# Mutating a nanobody against YgiN

The target is the bacterial quinol monooxygenase YgiN.

Target sequence: MLDTLSPTTARPSRPLAVPPVATAVPGVIELRQYTLHPGRRDELITLFEREFIETQEAAGMHLLGQFRDLDDPDRFVWLRGFADMATRREALARFYQGQAWRANRDAANATMIDSDNVLLLQPAHPGPGLRVSAPPPAMDAAAPEQARVVICLHHFDAPVSQEWRDHFEQIQRPWLEEMQARVLGTLVSSTAPNDYAALPVREGEHVFACLLQFADEATHERCDRQLQAAWRIGAQPHRTELLRLAPTARSRMGRDPRPGGEA

Starting nanobody, numbered sequentially along its chain: EVQLLESGGGEVQPGGSLRLSCAASGFWVYFVVMSWYRQAPGKQREWVSHIYLSGSTEYAESVKGRFTISRDNAKNTLYLQMSSLRAEDTAVYYCARVGRYRRSPNDVWGQGTLVTVKP

Predicted starting complex, target first:
């Protein structure tokens, strides 16, 4: 949130108009998980969707998706993207010094226990990495009640191997899609050092993330046990974590409920 | 540069009070979880208190009711008000920005300030 510059409450920061980077390929993605005080999640989501989507995009970020955690009612999960690390540093400084954040930070913070559970990720192979709708849904959009997203996080003791990545693309992805688990994208841990020290991230971890969309709750429930299965190939993850998510009304991810839709 | 600088340690009699301060630079104390830890001679470092983004607080059982963590956002400073001090509170006290995940290389620690409770 903060940097080495200390803007005063009486002095406007310099939020500059920056073209949205929605057409740029995000090279850096943050998977962010906020722990909230009990009963405060919908309050934060309402504030976030009113004040923080367009304003972060104007600062140079991609607002990729926002979700309620289905296993923990006090957890809010969201992703934002950036073209590269330098763009990330500049966009973060612009937003957190900007008027939208300063005007709303006390209300946002009042809902939060912490906001530092952040994985810094990059696409697992060349290309955009994630499939999202564009533009963000309108402010009055209804939440897609039946849509489900699962983020599978595979944790390794060493950098994610090319063997794992190839196996995913050749074996796991077709198997998932046959079960109607649409792959929105794959990401791996970034090795770049965090150059925005005011906002800590988890570093030194080796994660392969697979983001899955399901058309409805029933489809997700049919697949859930299989999503926990271990594949026996070379170096295996020492732990697999599943984030079971429902997209919020303005999330760009999880909006297309048709599995296997257009490619 | 991200830094934390503690002050306010010293010698105090049992039952006395001290206020520790921790000046932060390079980030804002109100947007991260801030913590106090302590390390008695020959012991492992132990958690004392957190202050969360909302301003709510949590304390180790051994200090509840005697210590109060607070922050001054305008001065970018964290405090630990200690009262009813006991001999077992003798330690070097550290201000910290410690991630809630153990493998965060962005953890920031101060150099510590010594509190000695003497009879």
């Amino acid at each position: 949130m903060l940097d080495t510059l200390s803007p005063t409450t009486a002095r406007p920061s310099r939020p500059l108009a920056v073209p949205p980077v929605a057409t740029a390929v995000p090279g850096v993605i943050e998977l962010r998980q906020y722990t909230l005080h009990p009963g405060r999640r919908d309050e934060l989501i309402t504030l976030f969707e009113r004040e923080f989507i367009e304003t972060q995009e104007a600062a140079g970020m991609h607002l990729l998706g926002q979700f309620r955690d289905l296993d923990d009612p006090d957890r809010f999960v969201w992703l934002r993207g950036f073209a590269d690390m330098a763009t990330r540093r500049e966009a973060l400084a612009r937003f957190y010094q900007g008027q939208a954040w300063r005007a709303n930070r006390d209300a946002a913070n009042a809902t939060m226990i912490d906001s530092d559970n952040v994985l810094l990720l990059q696409p697992a192979h060349p290309g955009p990495g994630l499939r999202v709708s564009a533009p963000p849904p309108a402010m009055d959009a209804a939440a897609p009640e039946q849509a489900r997203v699962v983020i599978c996080l595979h944790h390794f003791d060493a950098p994610v191997s090319q063997e794992w990545r190839d196996h995913f693309e050749q074996i796991q992805r077709p198997w998932l899609e046959e079960m109607q688990a649409r792959v929105l994208g794959t990401l791996v841990s970034s090795t770049a050092p965090n150059d925005y020290a005011a906002l800590p991230v988890r570093e030194g971890e080796h994660v392969f993330a697979c983001l899955l969309q399901f058309a409805d709750e029933a489809t997700h429930e049919r697949c859930d046990r299989q999503l926990q299965a271990a594949w026996r190939i070379g170096a295996q993850p020492h732990r697999t974590e599943l984030l079971r998510l429902a997209p919020t009304a303005r999330s760009r991810m999880g909006r297309d409920p048709r599995p296997g839709g257009e490619a | 540069e991200v830094q934390l600088l503690e002050s306010g340690g010293g010698e105090v009699q049992p039952g006395g009070s001290l206020r520790l301060s921790c000046a932060a630079s390079g980030f804002w104390v109100y947007f991260v979880v801030m913590s106090w830890y302590r390390q008695a001679p020959g012991k492992q470092r132990e958690w004392v208190s957190h202050i969360y983004l909302s301003g709510s607080t949590e304390y180790a059982e051994s200090v509840k009711g005697r210590f109060t963590i607070s922050r001054d956002n305008a001065k970018n400073t964290l405090y630990l008000q200690m009262s009813s001090l006991r001999a077992e509170d003798t330690a070097v006290y550290y201000c910290a920005r410690v991630g809630r995940y153990r493998r965060s290389p962005n953890d920031v620690w101060g150099q510590g300030t010594l509190v000695t409770v003497k009879p």

None of these binders has been made or tested; all structures and binding effects are computed predictions.

## S54Y

How does S54Y in the binder's CDR2 change predicted affinity for the target?

Prediction: It probably lowers it greatly. Binder S54 hydrogen-bonds to target H37 and rests against A110, while its backbone pairs with those of N109 and M112. The mutant cannot be placed reliably on the target, suggesting that a tyrosine ring does not fit here. The starting design is kept.

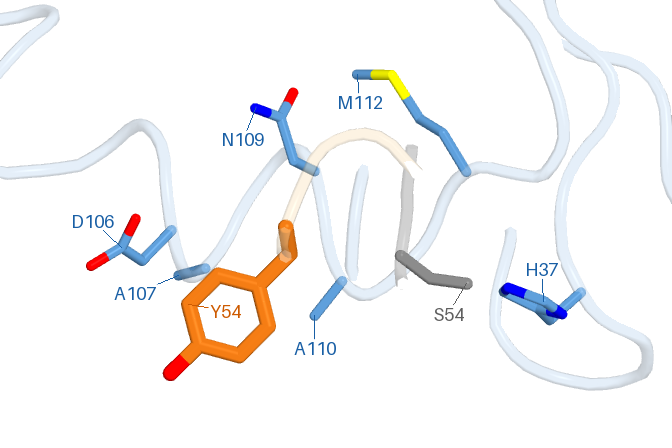
S54Y, with the old side chain in gray, the new in orange, and target residues including H37, N109, A110 and M112 in blue. Here and below, any dashes link polar atoms that lie close in one sampled model; some don't hold up in repeat predictions, and the text doesn't count them.

## R102S

What consequence is R102S in CDR3 expected to have for binding?

Prediction: Binding becomes stronger. Binder R102 has no stable contact, and serine only grazes target V201, R202, E203 and E205. Next door, however, binder Y101 trades its hydrogen bond to target N117 for bonds to T35 and D114, and settles against D114. The benefit may therefore come through this neighbor. R102S is carried forward in the best design so far.

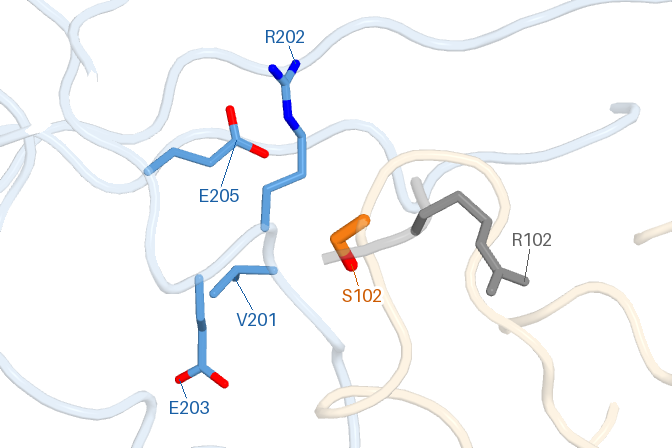
R102S beside target V201, R202, E203 and E205.

## Y30I

Is Y30I in CDR1 likely to make the binder stickier?

Prediction: No, likely less sticky than the best design so far. Binder Y30 lies against target R105 and hydrogen-bonds to it, with a backbone bond to N109. Isoleucine, lacking both ring and hydroxyl, merely brushes N109. Hydrogen bonds from binder S56 to target H37 and from binder R97 to target A197 also disappear.

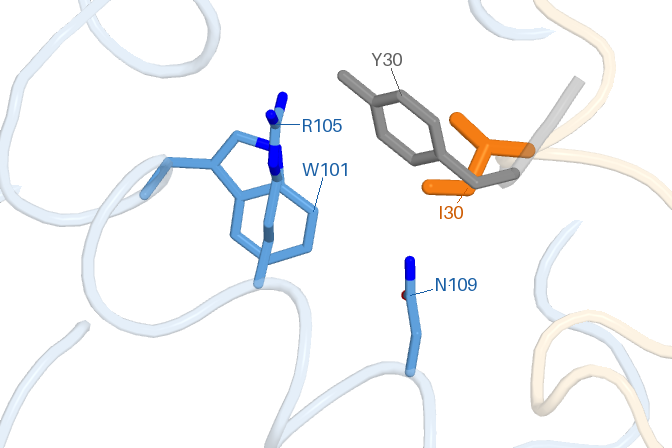
Y30I beside target W101, R105 and N109.

## L53F

Is the CDR2 mutant L53F predicted to be the better binder?

Prediction: No, it is predicted to be far worse. Binder L53 nestles against target M112, I113 and D114 and pairs backbone to backbone with I113. Phenylalanine yields no dependable bound arrangement. It is still hydrophobic, but its rigid ring may keep the backbones apart.

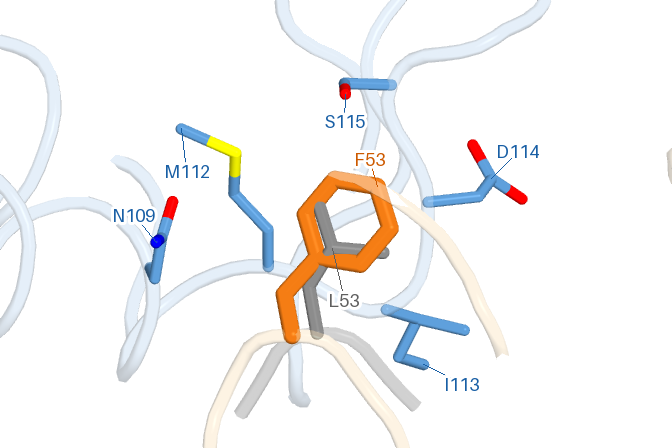
L53F near target M112, I113 and D114.

## F31Y

How does F31Y in CDR1 change predicted affinity?

Prediction: It probably lowers it sharply. Binder F31 sits among target Y96, W101 and L199. Tyrosine keeps touching W101 and hydrogen-bonds to it, but loses Y96 and L199, and contacts in the binder's other loops slip too. A hydroxyl seems to cost more in this hydrophobic patch than its new bond returns.

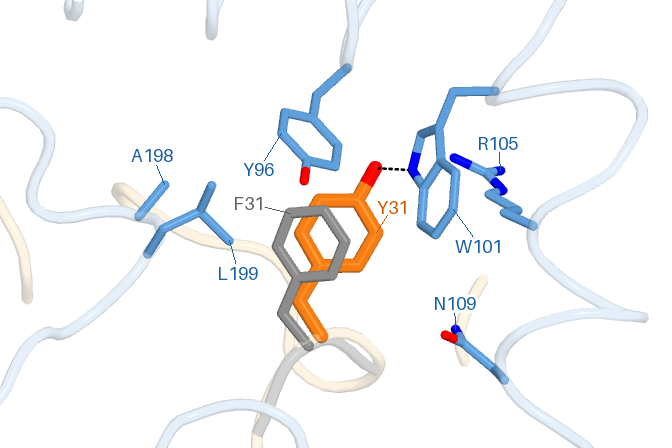
F31Y among target Y96, W101 and L199.

## S54G

What is S54G expected to do to binding?

Prediction: Binding becomes much weaker. Of serine's contacts with target H37, N109, A110 and M112, glycine retains only the backbone bond to N109. Binder L53 also gains contact with target N109 while losing I113 and D114. Smallness alone is not enough: serine's hydroxyl and less flexible backbone probably help position the loop.

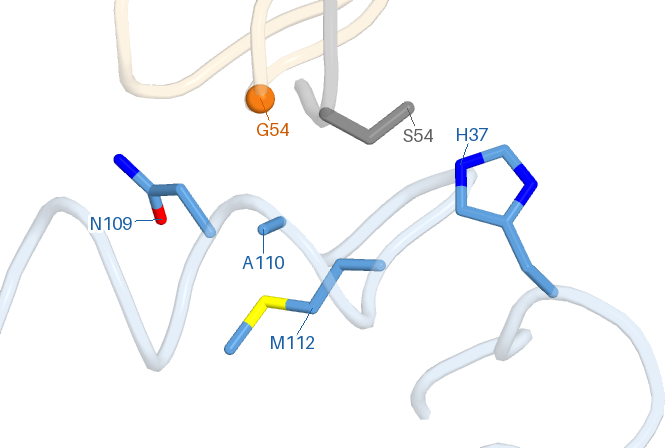
S54G beside target H37, N109, A110 and M112.

## L53Y

Is L53Y likely to make the binder stickier?

Prediction: No, likely far less sticky. Leucine's fit along target M112 to D114 gives way to a complex that cannot be modelled with confidence. Phenylalanine behaves the same way, which points to aromatic bulk rather than the hydroxyl.

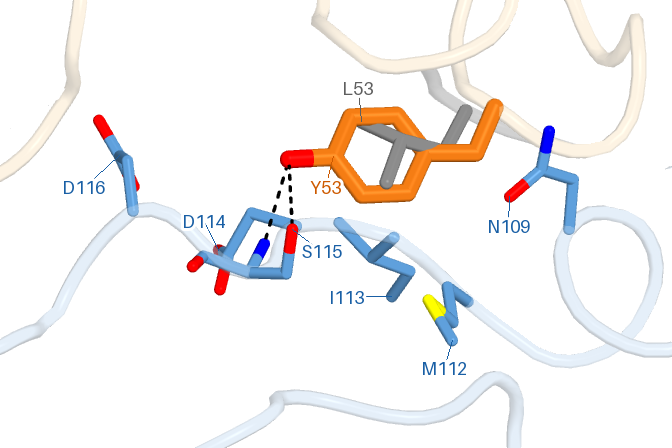
L53Y near target M112, I113, D114 and S115.

## R100Y

Is the CDR3 mutant R100Y predicted to outdo the best design so far?

Prediction: No, it fares far worse. Binder R100 forms a salt bridge with target D114. Tyrosine still touches D114 and makes a backbone hydrogen bond to target D116, but offers these acidic residues no positive charge. Binder L53 also loses target I113, and binder S56 its bond to target H37, which may add to the cost.

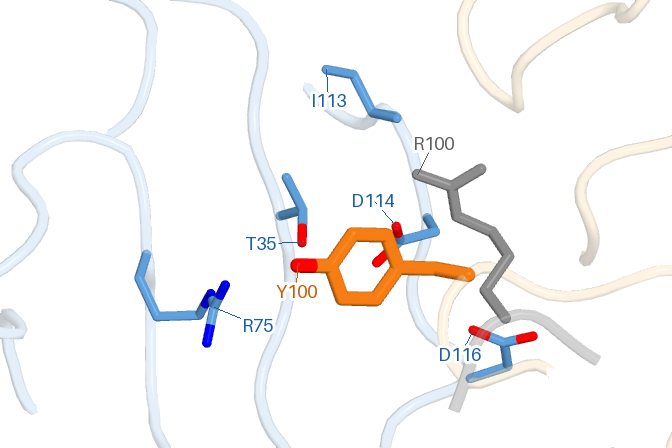
R100Y near target I113, D114 and D116.

## R100L

How does R100L change predicted affinity?

Prediction: It probably lowers it. Leucine likewise touches target D114 and bonds to D116 through its backbone, without the salt bridge. Binder Y101 and S102 gain hydrogen bonds to target D116, but Y101 loses those to target T35 and D114. Both replacements suggest that arginine's charge matters.

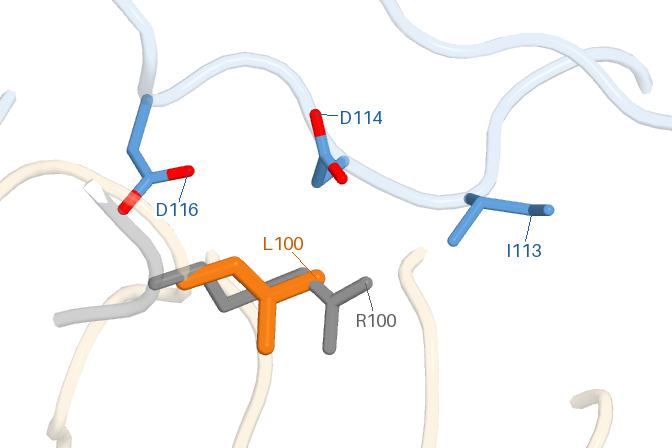
R100L beside target I113, D114 and D116.

## V33K

What consequence is V33K in CDR1 expected to have for binding?

Prediction: Little or none; binding stays about the same. Binder V33 touches target D114, whereas lysine finds no lasting partner despite its complementary charge. New backbone bonds from binder Y101 and S102 to target D116 may offset contacts lost at target I113 and H37. Valine is kept.

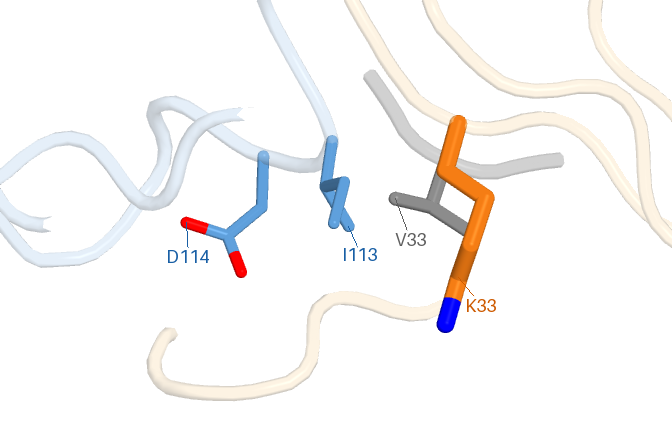
V33K near target I113 and D114.

## Y101T

Is Y101T in CDR3 likely to make the binder stickier?

Prediction: No, likely much less sticky. Binder Y101 hydrogen-bonds to target T35 and D114 and lies against D114, D116, N117 and R202. With threonine, the binder's placement becomes uncertain. The shorter side chain has a hydroxyl too, but presumably cannot span this polar surface.

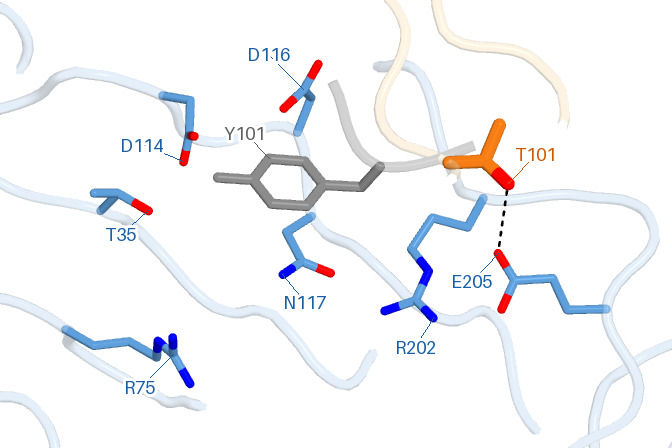
Y101T among target T35, D114, D116, N117 and R202.

## S102D

Is the S102D mutant predicted to be the better binder?

Prediction: No, it is predicted to be worse. Serine skims target V201, R202, E203 and E205; aspartate skims only R202. Binder S56 and R97 lose their hydrogen bonds to target H37 and A197, respectively. Since serine outperforms both arginine and aspartate, this patch of mixed charges may prefer a small, neutral neighbor.

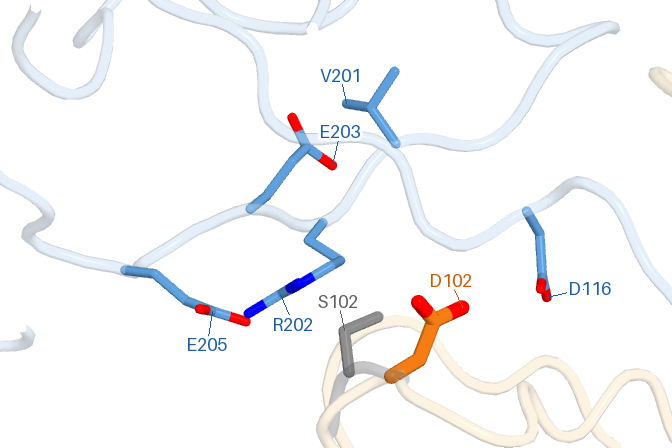
S102D near target V201, R202, E203 and E205.

## F31M

How does F31M change predicted affinity?

Prediction: It probably raises it. Methionine keeps phenylalanine's contacts with target Y96 and W101 and gives up L199, while binder W28 now meets target Y96. A flexible, nonpolar chain may let W28 settle in without introducing tyrosine's hydroxyl. F31M joins R102S in the best design so far.

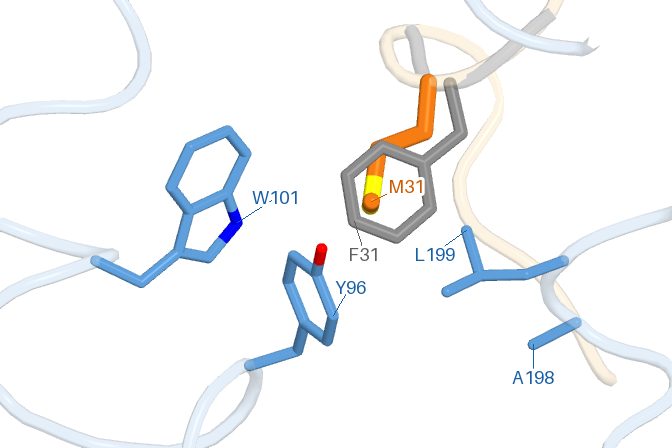
F31M among target Y96, W101, A198 and L199.

## V32Y

What is V32Y in CDR1 expected to do to binding?

Prediction: Binding becomes much weaker. Binder V32 rests on target P200. Tyrosine keeps that contact, reaches L199 and hydrogen-bonds to the target backbone at A197 and L199. However, binder V2 and R97 lose target A197, and binder M31 loses target Y96. The ring apparently gains its contacts by displacing others, and valine stays.

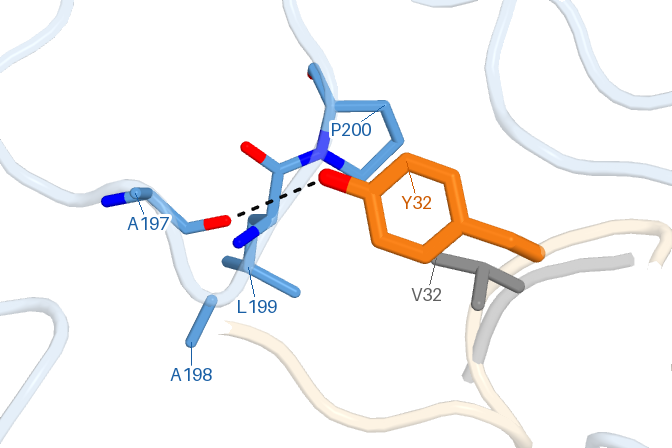
V32Y beside target A197, A198, L199 and P200.

## F31M+R102S

The best design overall is F31M+R102S, predicted to bind far better than the starting nanobody.

Final sequence: EVQLLESGGGEVQPGGSLRLSCAASGFWVYMVVMSWYRQAPGKQREWVSHIYLSGSTEYAESVKGRFTISRDNAKNTLYLQMSSLRAEDTAVYYCARVGRYSRSPNDVWGQGTLVTVKP

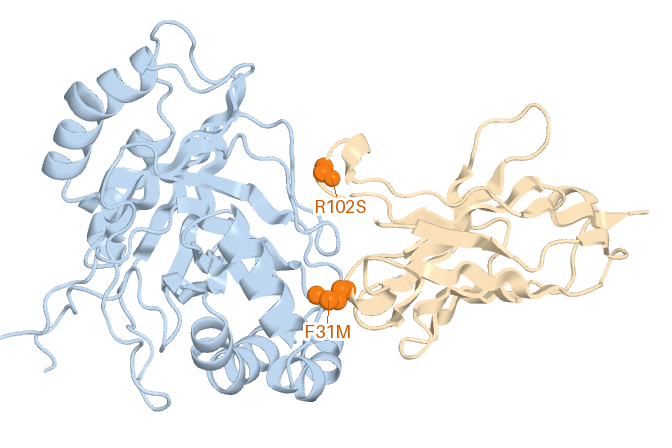
The final complex, with the target in pale blue, the binder in pale orange and the F31M+R102S side chains as orange spheres.

In CDR1, the predictions favor tyrosine at 30 against target R105, flexible, nonpolar methionine at 31 against target Y96 and W101, and compact valine at 32 on target P200. In CDR2, they favor leucine at 53 and serine at 54, which pair with the backbone of target N109, M112 and I113. In CDR3, they favor positively charged arginine at 100 for target D114, tyrosine's reach and hydroxyl at 101, and small, neutral serine at 102.

They argue against aromatic rings at binder position 53, tyrosine at 31, 32 or 54, glycine at 54, and charge at 102, as well as removing the rings at 30 and 101 or the charge at 100. A new hydrogen bond is no assurance of better predicted binding when established contacts are lost around it.